The starting design was a nanobody modelled against a bacterial DUF1971 domain-containing protein. Every structure and binding outcome here was computed, and none was measured.

Target sequence: MKILPLNVTAYKQTPVFTENTIPAGMLHHHTTKKDSWGKICVQSGQLRYHILTDPSEEHVITPDNPGIIEPQTPHKVESMGSVEFFVEFYH

Starting nanobody: QLQLVESGGGLVQAGGSLRLSCTASGSTDPMGWFRQGPGKEREFVAYITSDGGRTYYADSVKGRFTISRDNAKNTLYLQMNSLKSEDTAVYYCAAHGDDVPEFDYVWGKGTRVTVSS

Modelled complex:
Amino acid sequence: MKILPLNVTAYKQTPVFTENTIPAGMLHHHTTKKDSWGKICVQSGQLRYHILTDPSEEHVITPDNPGIIEPQTPHKVESMGSVEFFVEFYH
Amino acid sequence: QLQLVESGGGLVQAGGSLRLSCTASGSTDPMGWFRQGPGKEREFVAYITSDGGRTYYADSVKGRFTISRDNAKNTLYLQMNSLKSEDTAVYYCAAHGDDVPEFDYVWGKGTRVTVSS
Repeated sequence: MKILPLNVTAYKQTPVFTENTIPAGMLHHHTTKKDSWGKICVQSGQLRYHILTDPSEEHVITPDNPGIIEPQTPHKVESMGSVEFFVEFYH
Repeated sequence: QLQLVESGGGLVQAGGSLRLSCTASGSTDPMGWFRQGPGKEREFVAYITSDGGRTYYADSVKGRFTISRDNAKNTLYLQMNSLKSEDTAVYYCAAHGDDVPEFDYVWGKGTRVTVSS
């Protein structure tokens, strides 16, 4: 999993989602816009984050271990029980 | 508003080939193909980055399908070779553009592909 570049700045933040409110687009194969990075920030619980490249990657996202979404990279998430998280976008 | 129009669908015998096109009404970011077979959920087929530099394929189509794009024409292509009956579906173009929220696609109306044995 990549890390955020030092030269990007946050520009948008989603509402907090729970295991019952995760947008359908995030549960299925999805990407981000050109030049847009995402940071998956778990406030409580855990989230499984899949990077759907070849080879694929799988990460457990926790409050201490954020997820990084690289621009134009296919991915999806799934809850691991109760969770609260949001996504912060950078460009 | 962005519009996507698919074309190139039709009836083809198993083992045959078909080329799908998707014309966008304006510039787009990453694009992809999805499909929905009879009685099935929509599934991912292929995806291409905005500059065409990276491509991704579902396992069921790797080695048989090739995604490409011509940004001068705002057109996405799917070359489908060695077609199987399991490839029978409505094929949808999807685009991720500047005016689309970060987790949303704009979808075309679809083009039907029927593979006969």

Numbering runs sequentially along each chain, not by an antibody scheme. The binder's Phe103 sat against target Met26, His30, Val87 and Phe89, while its Glu102 made a salt bridge with target Lys12. Binder Pro30, Tyr47, Thr49 and Ser50 gathered around target Gln72, and binder Lys62 paired with target Asp54. This design was the first reference, the running best against which each candidate was judged.

## Candidate 1

For p.Tyr47Phe + p.Gly97Val, the model expected binding to hold. Removing the hydroxyl at binder position 47 cost hydrogen bonds to target Thr31 and the Gln72 backbone, but the ring lay against His29, Thr31 and Pro74, perhaps compensating. Val97, like glycine, only grazed target Lys33. The reference stayed.

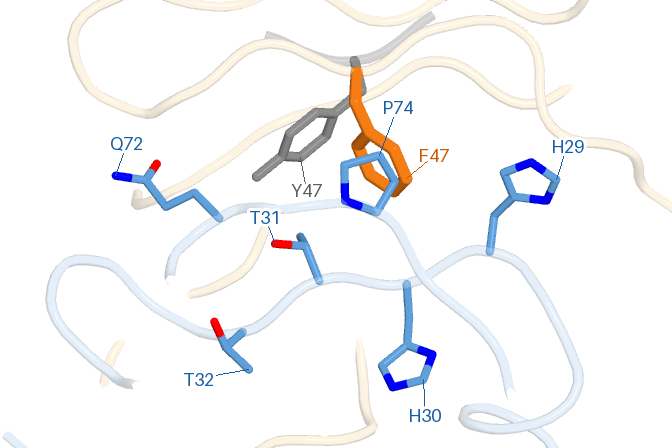
The p.Tyr47Phe site near target His29, Thr31, Gln72 and Pro74, with the old side chain gray, the new one orange and target residues blue. These views use one predicted model apiece and draw its polar contacts as dashes; only those that persist from model to model count as bonds in the text.

## Candidate 2

Checked in silico, p.Tyr56Leu + p.His96Trp looked like a downgrade. Binder Tyr56 had rested on target Thr53 and Pro74, and binder His96 on target Thr32 and Lys33. The candidate could not be placed reliably, so neither substitution could be singled out.

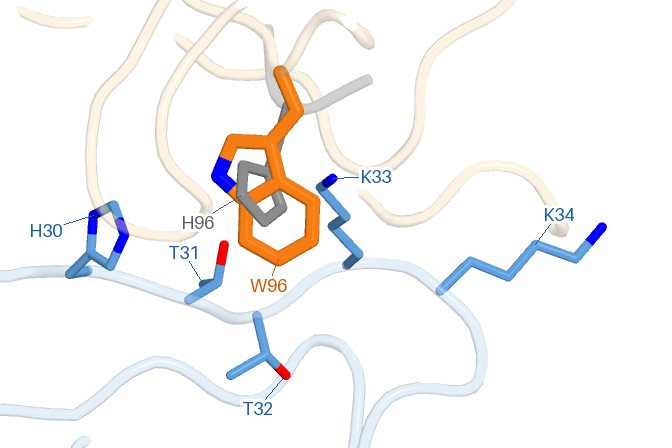
The p.His96Trp substitution laid onto the reference pose, beside target His30 through Lys34.

## Candidate 3

The predicted verdict on p.Tyr47His + p.Arg54Lys was stabilizing for binding. The smaller His47 still touched target Thr31 but lacked tyrosine's hydrogen bonds, and Lys54 lost arginine's faint contact with target Thr73. Elsewhere, binder Tyr105 gained a hydrogen bond to the target's Thr31 backbone, while Phe103 left target Val87 and Phe89. These mixed changes did not clearly explain the gain. Both substitutions were carried forward.

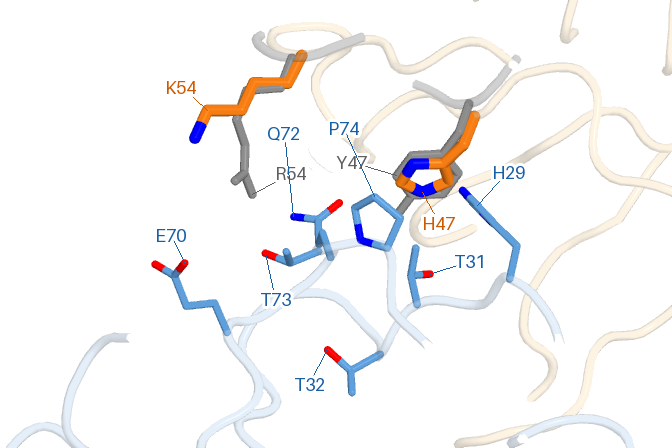
The p.Tyr47His + p.Arg54Lys sites with target Thr31, Gln72, Thr73 and Pro74.

## Candidate 4

The call for p.Glu102Arg was that predicted binding went down. Glutamate had paired with target Lys12, hydrogen-bonded to Tyr11 and leaned on Phe89; arginine found no lasting partner. Putting a positive charge where an acid had met a lysine was the likely problem.

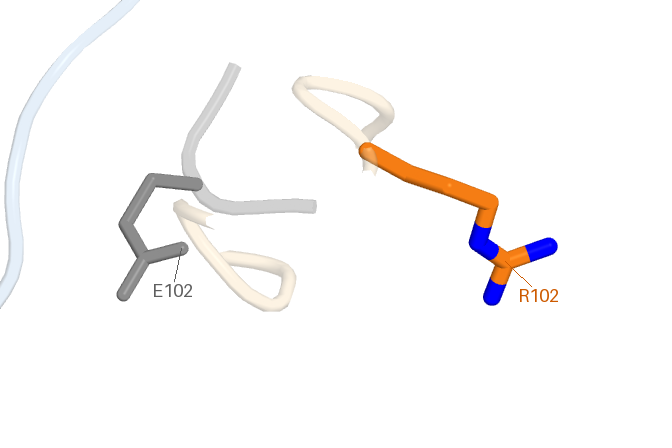
The p.Glu102Arg site, with the old binder laid onto the new pose and no target residue close enough to draw.

## Candidate 5

Per the model, p.Pro30His + p.Thr49Ser probably impaired recognition of the target severely. Binder Pro30 had touched target Lys33 and Gln72, and Thr49 also met that glutamine. No dependable pose emerged. Losing proline's rigidity may have mattered, but this pair alone could not show that.

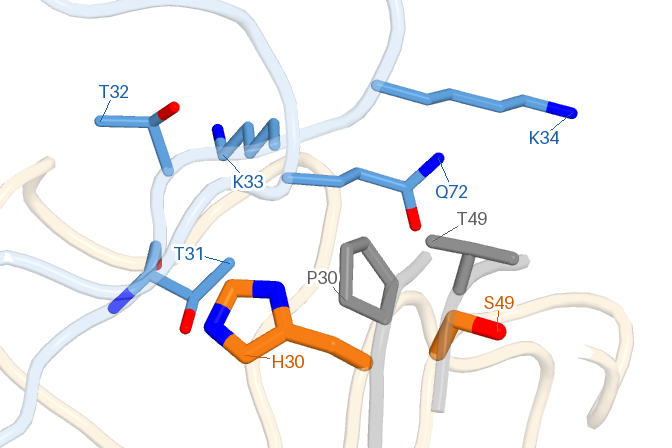
The p.Pro30His + p.Thr49Ser sites with target Thr31 through Lys34 and Gln72.

## Candidate 6

The binder was changed by p.Asp29Tyr + p.Tyr56Arg, and a large predicted impairment followed. Asp29 had lain against target Lys33 and Lys34, and Tyr56 against target Thr53 and Pro74. The pair removed both an acid near lysines and an aromatic surface, but without a trustworthy pose the cause stayed open.

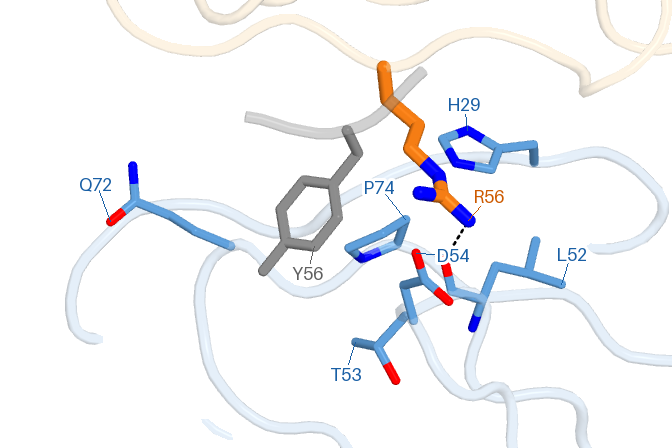
The p.Tyr56Arg site with target Leu52, Thr53, Asp54 and Pro74.

## Candidate 7

For p.Gly97Asp, the model expected binding to stay level. Aspartate skimmed target Lys33 just as glycine had. Binder Asp98 gained a salt bridge to that lysine, and Phe103 traded target Pro23 for Val87 and Phe89, with no net benefit. The substitution was not kept.

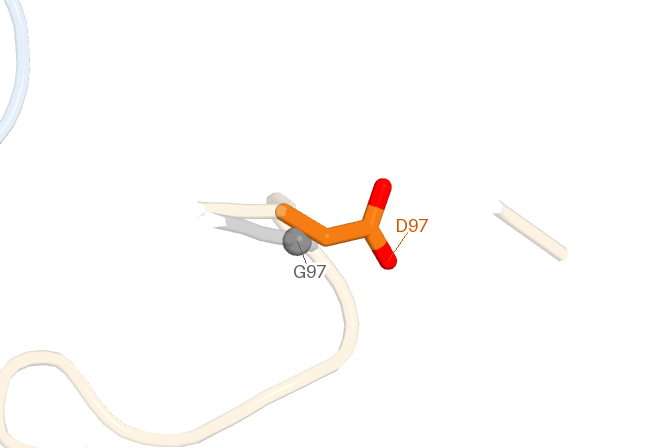
The p.Gly97Asp site, with no target residue near enough to draw.

## Candidate 8

In silico, p.Thr49Ser + p.Phe103Ile looked like a step down. Serine kept little of threonine's contact with target Gln72. Binder Phe103 had lain against target Thr14, Pro23 and Met26; isoleucine instead met Phe17, Pro23 and Phe89, with a backbone hydrogen bond to His30. A smaller, branched side chain may have filled this largely hydrophobic patch less well.

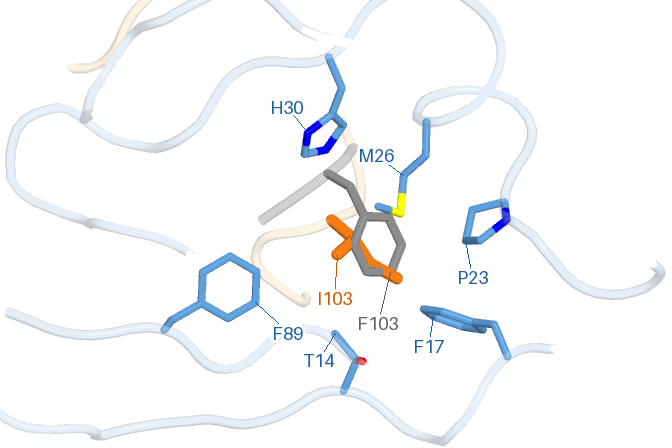
The p.Phe103Ile site among target Thr14, Phe17, Pro23, Met26, His30 and Phe89.

## Candidate 9

The computed verdict on p.Asp29Glu was neutral for binding. Aspartate had touched target Lys33 and Lys34; glutamate kept the first contact and hydrogen-bonded to the Lys34 backbone. Either acid seemed to suit this positive patch, and the reference stood.

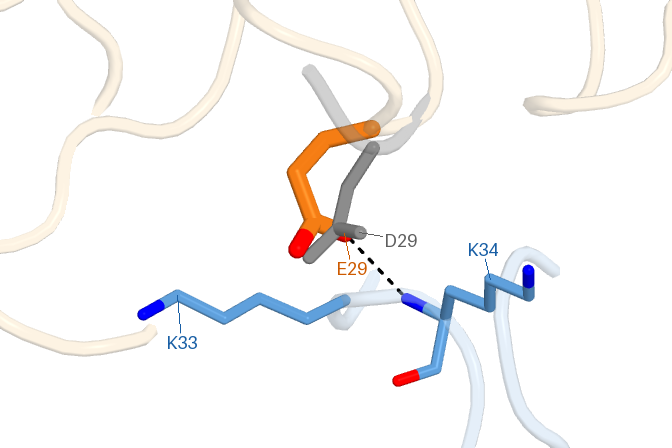
The p.Asp29Glu site beside target Lys33 and Lys34.

## Candidate 10

The call for p.Thr49Ser alone was that predicted binding stayed flat. Losing the methyl group loosened contact with target Gln72, while binder Asp98 gained a salt bridge to target Lys33. Serine was not kept, but its neutrality pointed to p.Pro30His and p.Phe103Ile as the likelier liabilities in candidates 5 and 8.

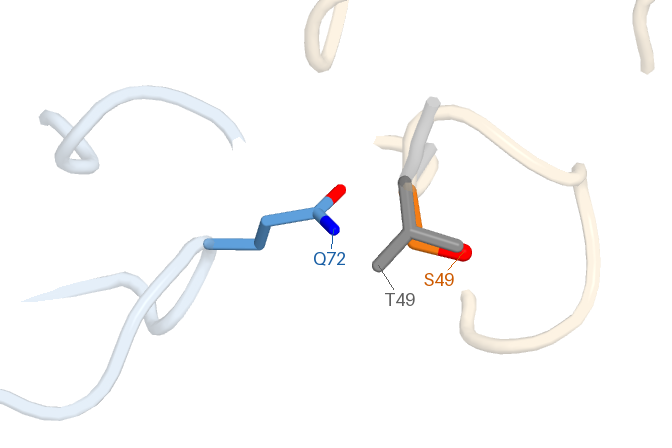
The p.Thr49Ser site beside target Gln72.

## Candidate 11

Per the model, p.His96Asp + p.Glu102Asn probably weakened recognition. Binder His96 had hydrogen-bonded to target Thr31 and rested on Thr32 and Lys33, while Glu102 had engaged target Tyr11, Lys12 and Phe89. Neutral asparagine cannot form a salt bridge, a plausible cost, but the pose was too uncertain to reveal new contacts.

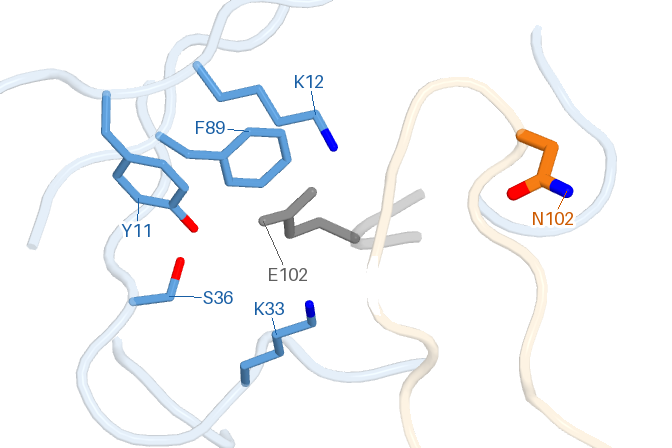
The p.Glu102Asn substitution laid onto the reference pose, near target Tyr11, Lys12, Lys33 and Phe89.

## Candidate 12

Changing the binder by p.Asp29Trp + p.Pro30Tyr brought a predicted impairment. The old pair had touched target Lys33, Lys34 and Gln72. In a shifted pose, Trp29 spread along target His30 through Lys33, and Tyr30 met target His30 and Thr31 and hydrogen-bonded to the His29 backbone. Meanwhile, binder Ser50, Tyr56 and Lys62 lost links to target Gln72, Thr53 and Asp54, respectively. The large rings apparently won local contacts at the expense of others.

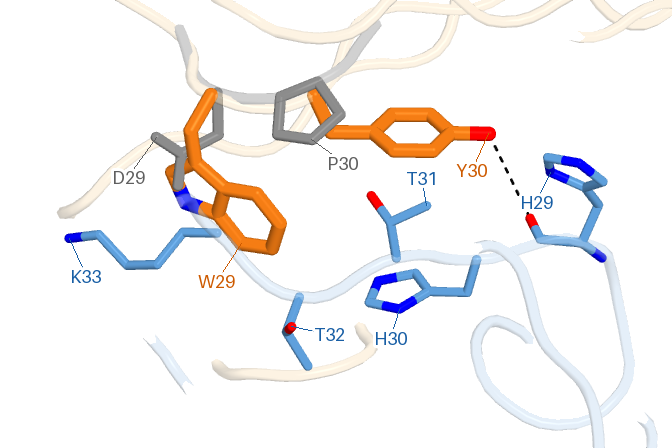
The p.Asp29Trp + p.Pro30Tyr sites near target His29 through Lys33, with the old binder laid onto the new pose.

## Candidate 13

For p.Tyr56Val + p.Val100Ile, the model expected binding to rise. Val56 kept target Thr53 but released Pro74, which binder His47 picked up. Ile100 lost valine's glancing contact with target Lys33. Binder Asp29 gained a hydrogen bond to the target's Lys34 backbone and Pro30 reached target Thr31, although binder His96 and Glu102 lost hydrogen bonds. The compact Val56 may have let the interface resettle, but neither substitution was tested alone. Both entered the reference.

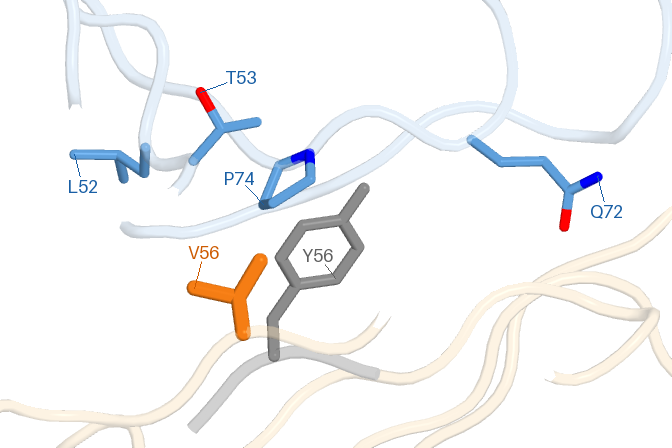
The p.Tyr56Val site with target Leu52, Thr53, Gln72 and Pro74.

## Candidate 14

Checked in silico, p.Lys54Leu + p.Tyr105Lys looked like a wash. Leu54 brushed target Thr53 and Pro74, where lysine had made no stable contact. Lys105 exchanged tyrosine's packing against target His30 and Thr31 for a hydrogen bond to the His29 backbone. Neither was carried forward.

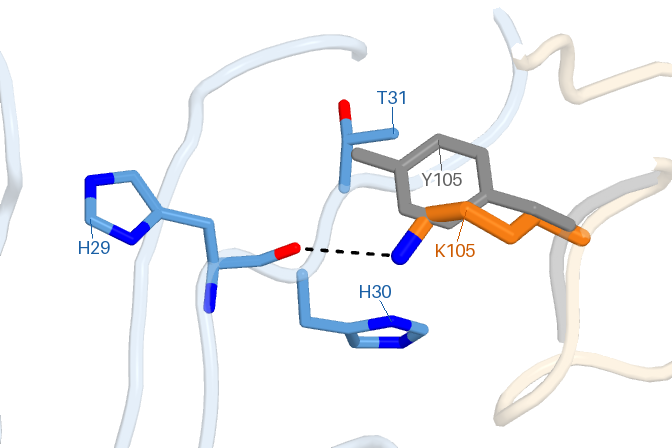
The p.Tyr105Lys site beside target His29, His30 and Thr31.

## Candidate 15

The modelled verdict on p.Ile100Val + p.Tyr105Lys was destabilizing for binding. Neither side chain at binder position 100 held the target steadily. Lys105 again swapped ring packing for the bond to target His29, and binder His96 came away from target Thr31 and Thr32. Looser packing there may have outweighed new contacts from binder Glu102 and Phe103 to target His30.

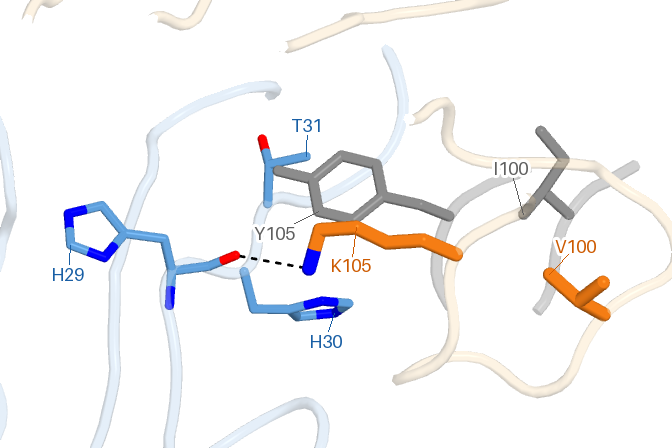
The p.Ile100Val + p.Tyr105Lys sites with target His29, His30 and Thr31.

## Candidate 16

The call for p.Gly97Ser + p.Tyr105Lys was a fall in predicted binding. Ser97, like glycine, scarcely reached target Lys33, and Lys105 made the same trade as before. Binder His96 lost target Thr32, although binder Glu102 gained polar contacts. Lys105 had now appeared in one level result and two losses, suggesting that tyrosine suited the site better, though the accompanying substitutions could have contributed.

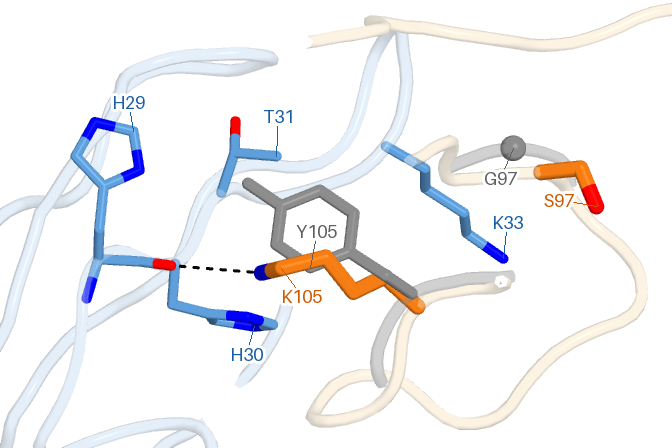
The p.Gly97Ser + p.Tyr105Lys sites with target His29, His30, Thr31 and Lys33.

## Candidate 17

Per the model, p.Asp98Lys probably enhanced recognition of the target. Aspartate had only grazed target Lys33, and lysine had no consistent partner, so the benefit seemed indirect. The backbones of binder Ile100 and Glu102 gained hydrogen bonds to target Lys33 and His30, respectively, and Glu102 recovered its bond to target Tyr11. The loop may have settled more favorably. This candidate became the reference.

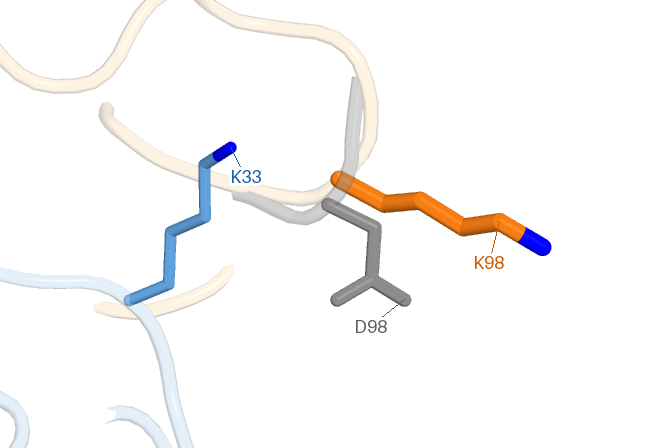
The p.Asp98Lys site near target Lys33.

## Candidate 18

The binder was changed by p.His47Arg + p.Tyr105Leu, and what followed was a steep drop in predicted binding. His47 had hydrogen-bonded to target Thr31 and touched Pro74, while Tyr105 had covered target His30 and Thr31. Removing both rings may have undermined that area, but the model found no reliable placement to support this.

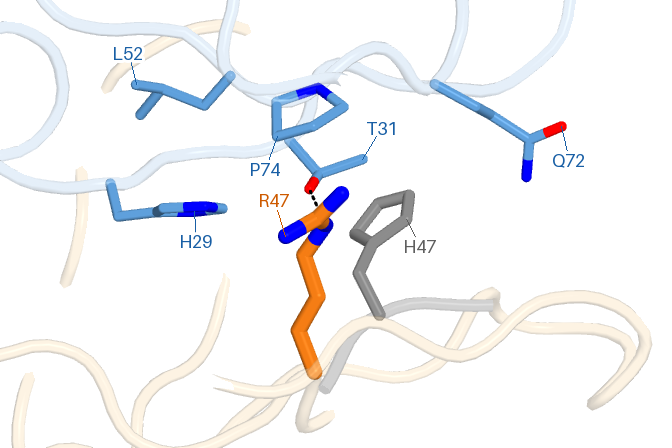
The p.His47Arg site with target His29, Thr31, Leu52, Gln72 and Pro74.

## What the target wanted

The best design was candidate 17, carrying p.Tyr47His + p.Arg54Lys + p.Tyr56Val + p.Asp98Lys + p.Val100Ile. Its predicted binding was far better than the starting design's, with moderate confidence in the modelled interface.

Final sequence: QLQLVESGGGLVQAGGSLRLSCTASGSTDPMGWFRQGPGKEREFVAHITSDGGKTVYADSVKGRFTISRDNAKNTLYLQMNSLKSEDTAVYYCAAHGKDIPEFDYVWGKGTRVTVSS

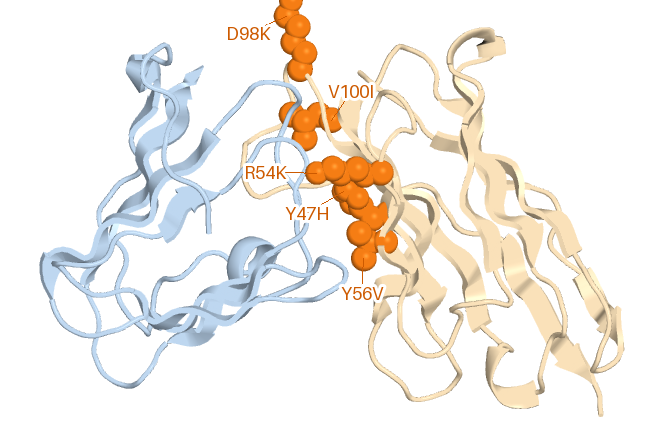
The final complex, with the target pale blue, the binder pale orange and side chains that differ from the start as orange spheres.

The predictions favored an acid at binder position 102, facing target Lys12 and Lys33, and an aromatic ring at 103 against the hydrophobic patch around target Phe17, Pro23, Met26 and Phe89. Around target Thr31 they favored retaining binder Pro30, His47, His96 and Tyr105, although that evidence came from paired substitutions. Binder Ser50 and Lys62, never varied, supplied polar links to target Gln72 and Asp54.

Elsewhere on the binder, either acid served at 29, serine was tolerated at 49, and glycine or aspartate at 97. Lysine was preferred to aspartate at 98. Compact Val56 helped in company with Ile100, as His47 did with Lys54.

The predictions argued against reversing the charge at 102, trading the ring at 103 for isoleucine, replacing the rings at 47 and 105 together, and crowding 29 and 30 with large aromatics that gained nearby contacts while distant ones slipped away.